Biochemist: The target is a glutathione transferase from Aspidochirotida: MASYKLIYFNAMGRGEGPRLMFKVAGIEFEDYRIPDENWPEFKKTILHGMVPILEVNGKRLIQTLAICRYIAREAGFYGSSNWESARIDSICETIVDYEHDVDRLWRPDETDETKATVKKRYIEKKIPKVYGILETMLKENKDGNAFFVGDKISLADFHVFVFIDVTLRTHFPSDYDPKDFPKLASHVKRMKDIPQIKAWLEKRPNTAF

The starting design is a 64-residue minibinder: SRTAEALSLLFKQIGEETTLEEVARIVREAMEKYSEILSPEAREFLEKMVKYPEATRDKLLGLR

How does it sit on the target?

Structural biologist: The structures, and every verdict on whether binding rises, falls or holds, are computed rather than measured. The binder's helix 4 runs from the target's Asp36, Trp39 and Lys43 toward its Arg14 and His171. Helix 1 lies against target Trp106, Thr170 and His171, and helices 1, 3 and 4 all meet target Phe209.

Biochemist: What does Asp58 to Glu do in the binder's helix 4?

Structural biologist: It is predicted to weaken binding. Asp58 rests against target Trp39, hydrogen bonds to it and forms a salt bridge with target Lys43. Glutamate keeps the charge, yet this candidate cannot be placed reliably, which suggests that those interactions need the shorter side chain.

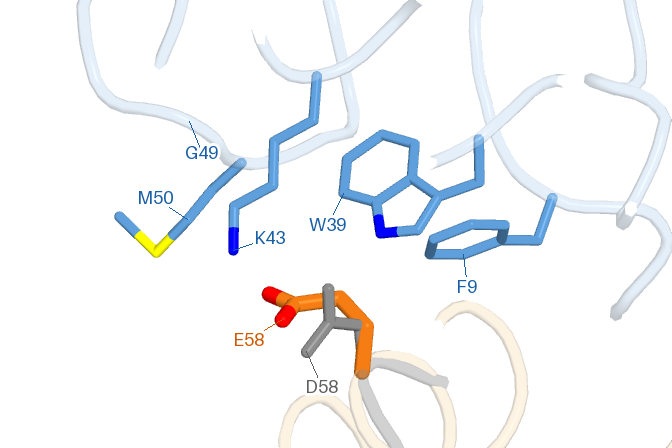
Binder Asp58 to Glu, with the old side chain gray, the new one orange and target residues, including Trp39 and Lys43, blue. Here and below, any dashes link polar atoms that lie close in one sampled model; the text goes by what most predictions agree on, which may be fewer bonds.

Biochemist: And Leu63 to Met, at the end of that helix?

Structural biologist: Predicted affinity is essentially unchanged, so leucine stays. Both residues touch target Phe209 and make a backbone hydrogen bond to target His171. Methionine also reaches target Gly13, to no apparent benefit.

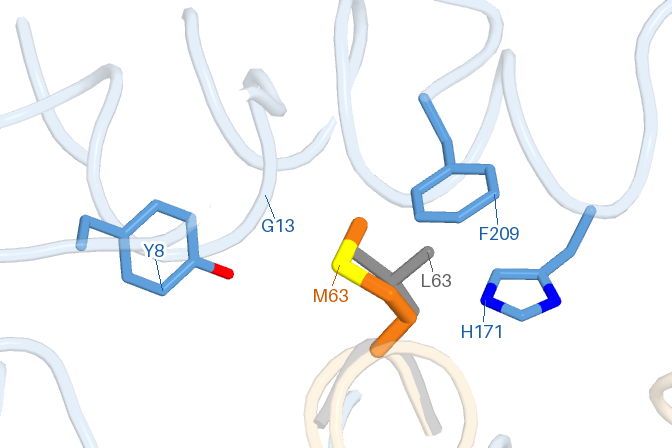
Leu63 to Met near target Gly13, His171 and Phe209.

Biochemist: What about Leu63 to Ala?

Structural biologist: This substitution is expected to enhance affinity, and it is carried forward. Alanine keeps the same contacts with target His171 and Phe209, so they do not explain the gain. Perhaps a small, helix-favoring residue fits more easily here.

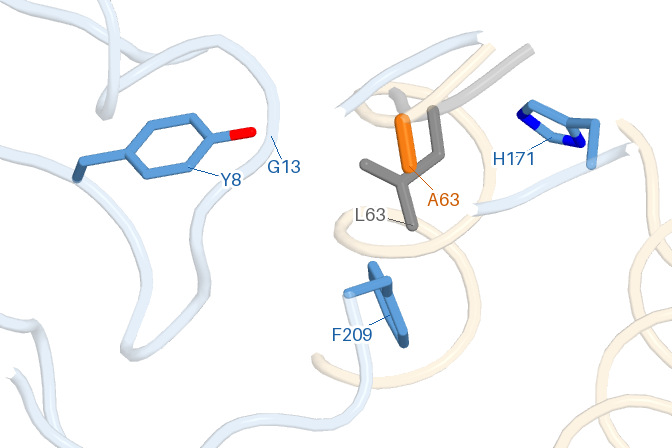
Leu63 to Ala near target Tyr8, His171 and Phe209.

Biochemist: How does Ala55 to Ile fare, earlier in helix 4?

Structural biologist: It is predicted to weaken binding sharply. Ala55 sits against target Asp36 and Trp39, and with isoleucine no dependable bound arrangement emerges. A branched side chain probably needs more room than this spot offers.

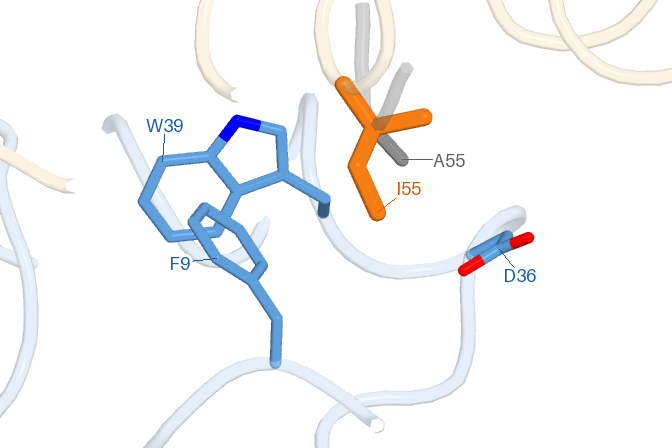
Ala55 to Ile beside target Phe9, Asp36 and Trp39.

Biochemist: In helix 1, what comes of Phe11 to Met?

Structural biologist: The change is expected to reduce affinity. In the best design so far, Phe11 lies against target Thr170 and His171. Methionine keeps His171 but trades Thr170 for target Trp106. A flexible chain may cover this surface less well than a flat ring.

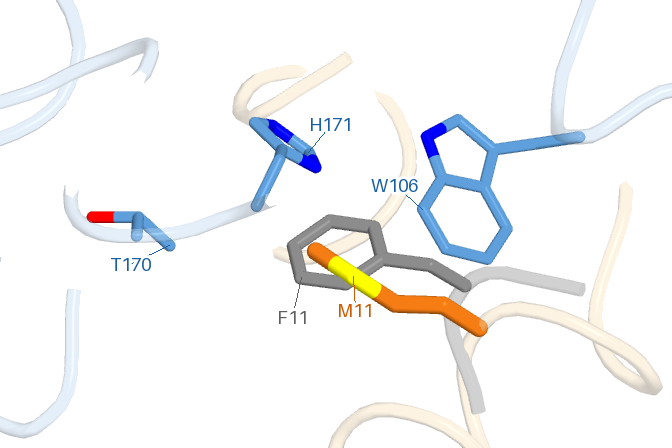
Phe11 to Met with target Trp106, Thr170 and His171.

Biochemist: Back in helix 4, what about Ala55 to Arg?

Structural biologist: Binding is predicted to weaken greatly. Where alanine tucks its methyl group against target Asp36 and Trp39, arginine yields no trustworthy model of the complex. It could in principle pair with the aspartate, but taken with isoleucine, the result points to a size limit.

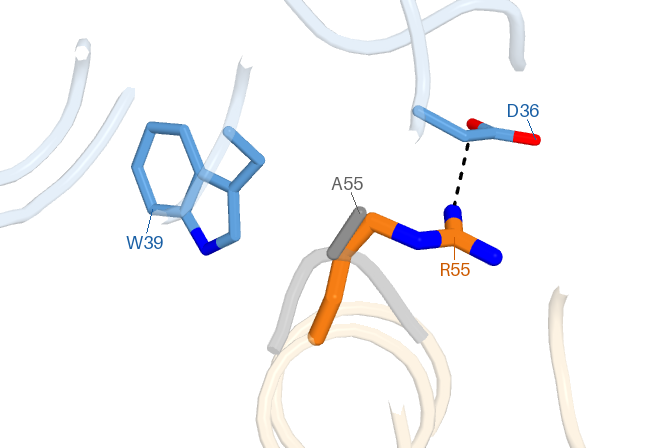
Ala55 to Arg beside target Asp36 and Trp39.

Biochemist: And next door, Glu54 to Tyr?

Structural biologist: That is expected to reduce affinity severely. Glu54 leans on target Trp39 and Pro40 and pairs with target Lys43. Tyrosine lacks the charge for that salt bridge, a plausible cause, though the candidate's placement is too uncertain to show what the ring does.

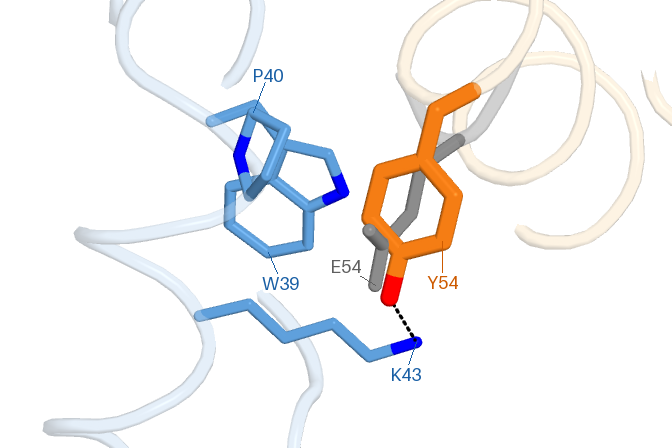
Glu54 to Tyr with target Trp39, Pro40 and Lys43.

Biochemist: What happens with Arg64 to Gly, at the binder's C-terminus?

Structural biologist: It is predicted to weaken binding. Arg64 lies along target Asp103 and Trp106, its backbone hydrogen bonded to target Arg14, whereas glycine only grazes the surface. The binder shifts: its Glu5 gains target Pro173 and Ser174, but its Leu7 leaves target Ala208 and Phe209, and its Phe11 leaves target His171. The arginine seems to anchor this end.

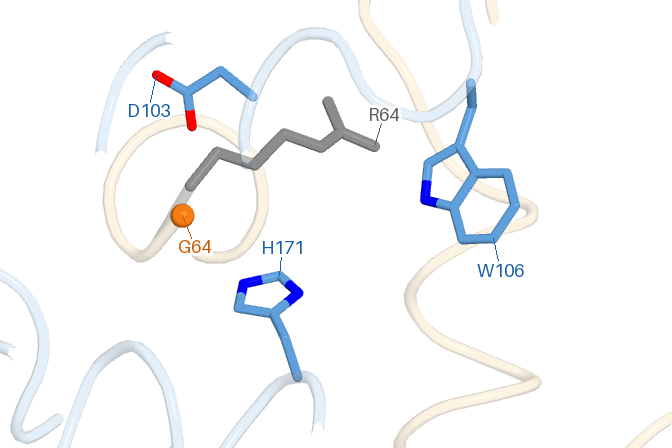
Arg64 to Gly near target Asp103, Trp106 and His171.

Biochemist: And Arg2 to Leu, in the loop at the other end?

Structural biologist: This is predicted to strengthen binding, giving a new best design so far. Arg2 has no lasting partner, while leucine settles against target Ala208, a reasonable hydrophobic match. Binder Leu7 loses its contact with that alanine, and binder Lys12 gains a salt bridge to target Asp112, so the benefit may not be purely local.

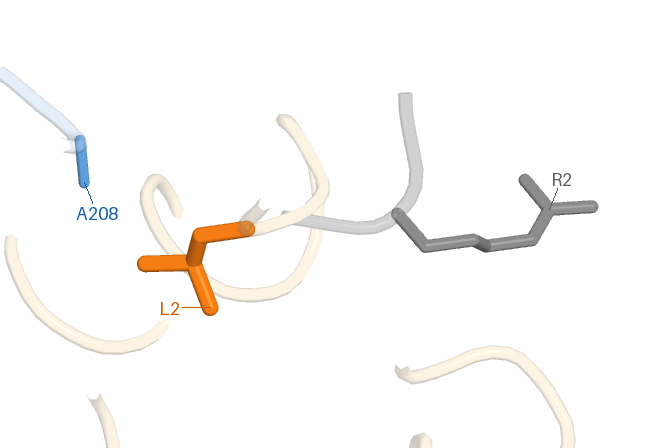
Arg2 to Leu near target Ala208, with the old binder superimposed on the new pose.

Biochemist: What does Lys59 to Arg do in helix 4?

Structural biologist: Affinity is expected to stay about level, and lysine remains. Either residue touches target Phe9 and Phe209 and forms a salt bridge with target Asp36. Arginine's added contact with target Ala11 appears to matter little.

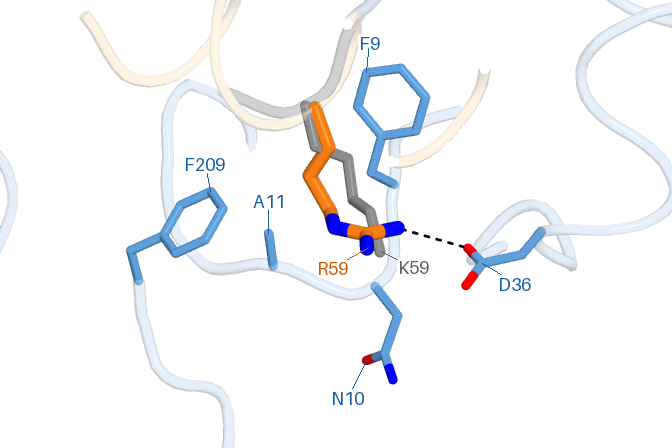
Lys59 to Arg among target Phe9, Ala11, Asp36 and Phe209.

Biochemist: What about Lys12 to Ser together with Gln13 to Arg, in helix 1?

Structural biologist: The pair is expected to enhance affinity, and both are kept. Ser12 gives up the salt bridge to target Asp112 but still touches target Trp106 and retains the backbone hydrogen bond to target Lys115. Arg13 just brushes target Pro108, where glutamine has no stable contact, and binder Lys48 gains a salt bridge to target Asp36. Neither substitution can be credited alone.

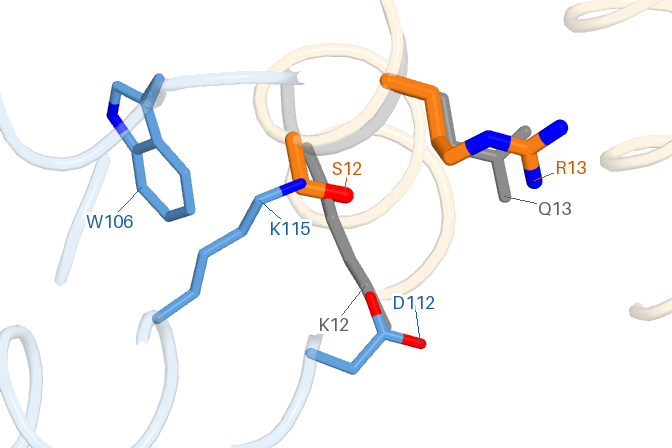
Lys12 to Ser and Gln13 to Arg with target Trp106, Asp112 and Lys115.

Biochemist: How does Lys59 to Glu turn out?

Structural biologist: It is predicted to weaken binding drastically. The salt bridge with target Asp36 gives way to two neighboring negative charges, and this position loses target Phe209. The binder moves, pulling its Phe11 off target Thr170 and His171. Since arginine is tolerated, positive charge looks like the requirement.

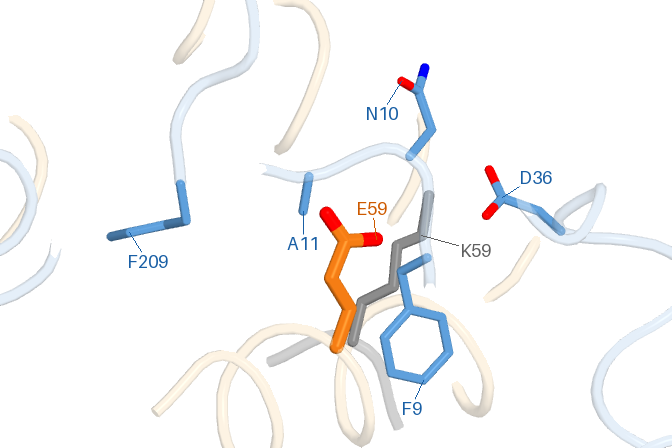
Lys59 to Glu among target Phe9, Ala11, Asp36 and Phe209.

Biochemist: And Gly62 to Ser, a turn further along helix 4?

Structural biologist: Binding is predicted to strengthen, so serine joins the best design so far. The backbone hydrogen bond to target Arg14 persists, while the new side chain nestles against target Tyr8 and Phe9 and hydrogen bonds to the tyrosine. It probably fills a small gap that offers a polar partner. Binder Leu2 also gains packing and a backbone hydrogen bond with target Ala208.

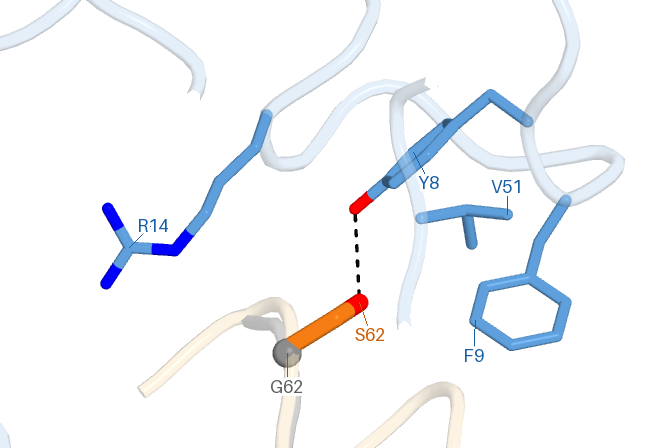
Gly62 to Ser beside target Tyr8, Phe9 and Arg14.

Biochemist: What follows from Ser62 to Trp?

Structural biologist: That is expected to reduce affinity. Tryptophan keeps target Phe9 and Arg14 and extends to target Trp39 and Gly49, but loses target Tyr8. The wider reach apparently does not repay the missing hydrogen bond.

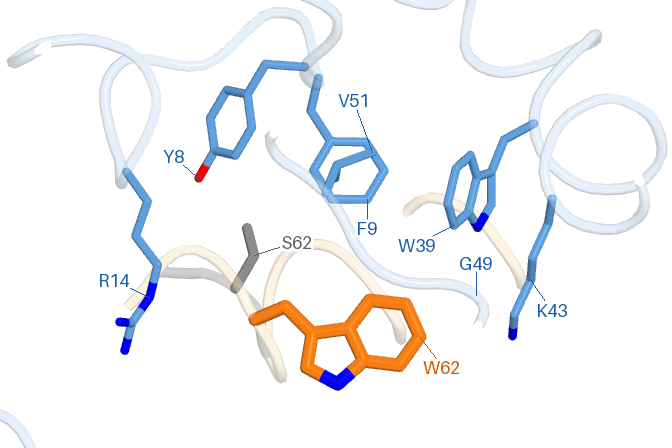
Ser62 to Trp with target Tyr8, Phe9, Trp39 and Gly49.

Biochemist: And Ser12 to Ile, in helix 1?

Structural biologist: It is predicted to weaken binding. Isoleucine preserves serine's contacts and also presses against target Asp112 and Lys115, charged residues that may suit a hydrocarbon poorly. Elsewhere, binder Leu7 replaces Leu2 at target Ala208, and binder Phe45 loses target Asn206.

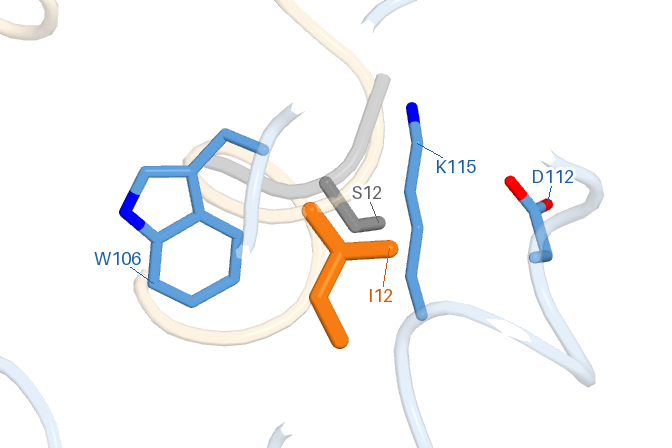
Ser12 to Ile near target Trp106, Asp112 and Lys115.

Biochemist: What about Phe11 to Leu combined with Tyr52 to Gln, in the loop before helix 4?

Structural biologist: Together they are expected to reduce affinity greatly. Leu11 keeps target Trp106 and His171 but loses target Thr170, while Gln52 meets target Asp36 and Glu37 as tyrosine does. Binder Leu2 loses its backbone hydrogen bond, and binder Phe45 leaves target Asn206 and Thr207. Losing Thr170 echoes the Met11 candidate, but either substitution could be responsible.

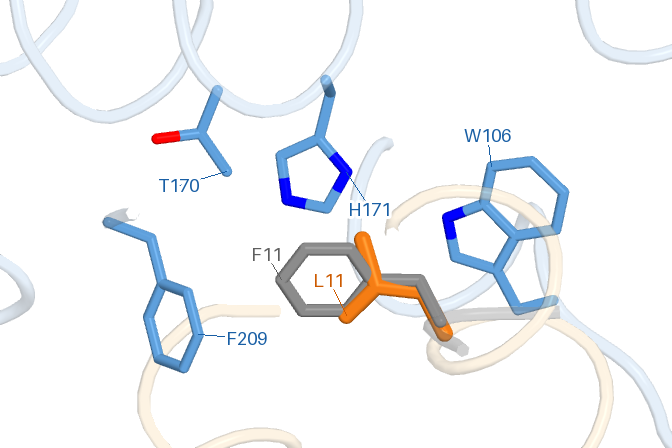
Phe11 to Leu with target Trp106, Thr170 and His171.

Biochemist: How does Ser62 to Phe compare?

Structural biologist: Binding is predicted to weaken, so serine stays. The ring contacts target Phe9, Trp39, Met50 and Val51, and the backbone still bonds to target Arg14. As with tryptophan, target Tyr8 is lost, suggesting that its hydrogen bond is worth more than aromatic bulk.

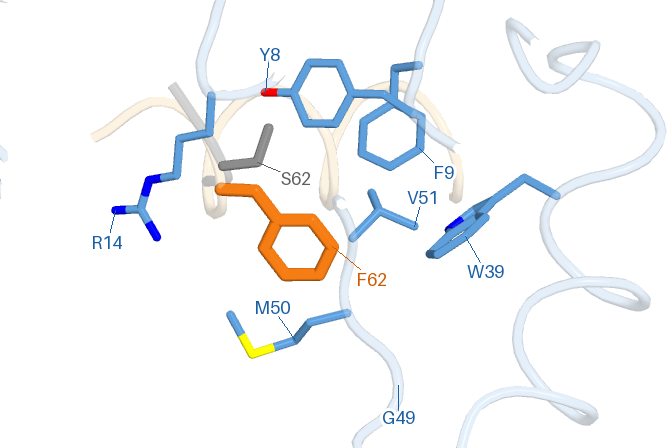
Ser62 to Phe among target Tyr8, Phe9, Trp39, Met50 and Val51.

Biochemist: Which design is best overall?

Structural biologist: The one combining Arg2 to Leu, Lys12 to Ser, Gln13 to Arg, Gly62 to Ser and Leu63 to Ala. It is predicted to bind far more strongly than the start, and its interface is modelled with confidence. Its sequence is: SLTAEALSLLFSRIGEETTLEEVARIVREAMEKYSEILSPEAREFLEKMVKYPEATRDKLLSAR

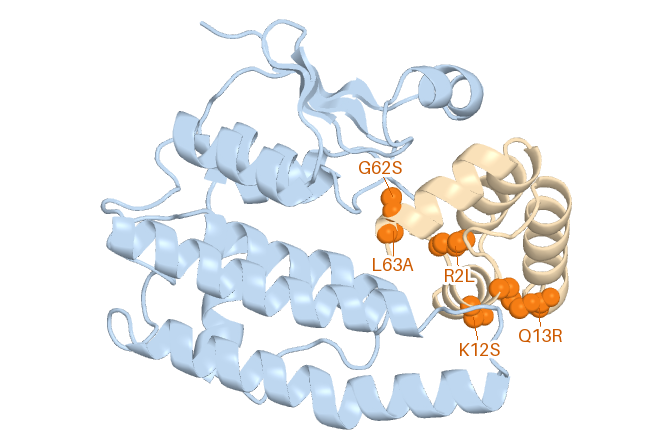
The final complex, with the target pale blue, the binder pale orange and side chains that differ from the start as orange spheres.

Biochemist: So what does this target want from a binder?

Structural biologist: The predictions favor a helix 4 with matched charges: Glu54 and the short Asp58 facing target Trp39 and Lys43, and lysine or arginine at 59 facing target Asp36. Along the same helix they favor small residues, with alanine at 55 and 63 and serine at 62 to bond with target Tyr8. Around this core, they prefer the binder's Phe11 on target Thr170 and His171, Arg64 on target Asp103 and Trp106, Leu2 at target Ala208, and Ser12 paired with Arg13. They disfavor bulk at binder positions 55 and 62, a negative charge at 59, a longer acid at 58, tyrosine at 54, isoleucine at 12, and removing the ring at 11 or the side chain at 64.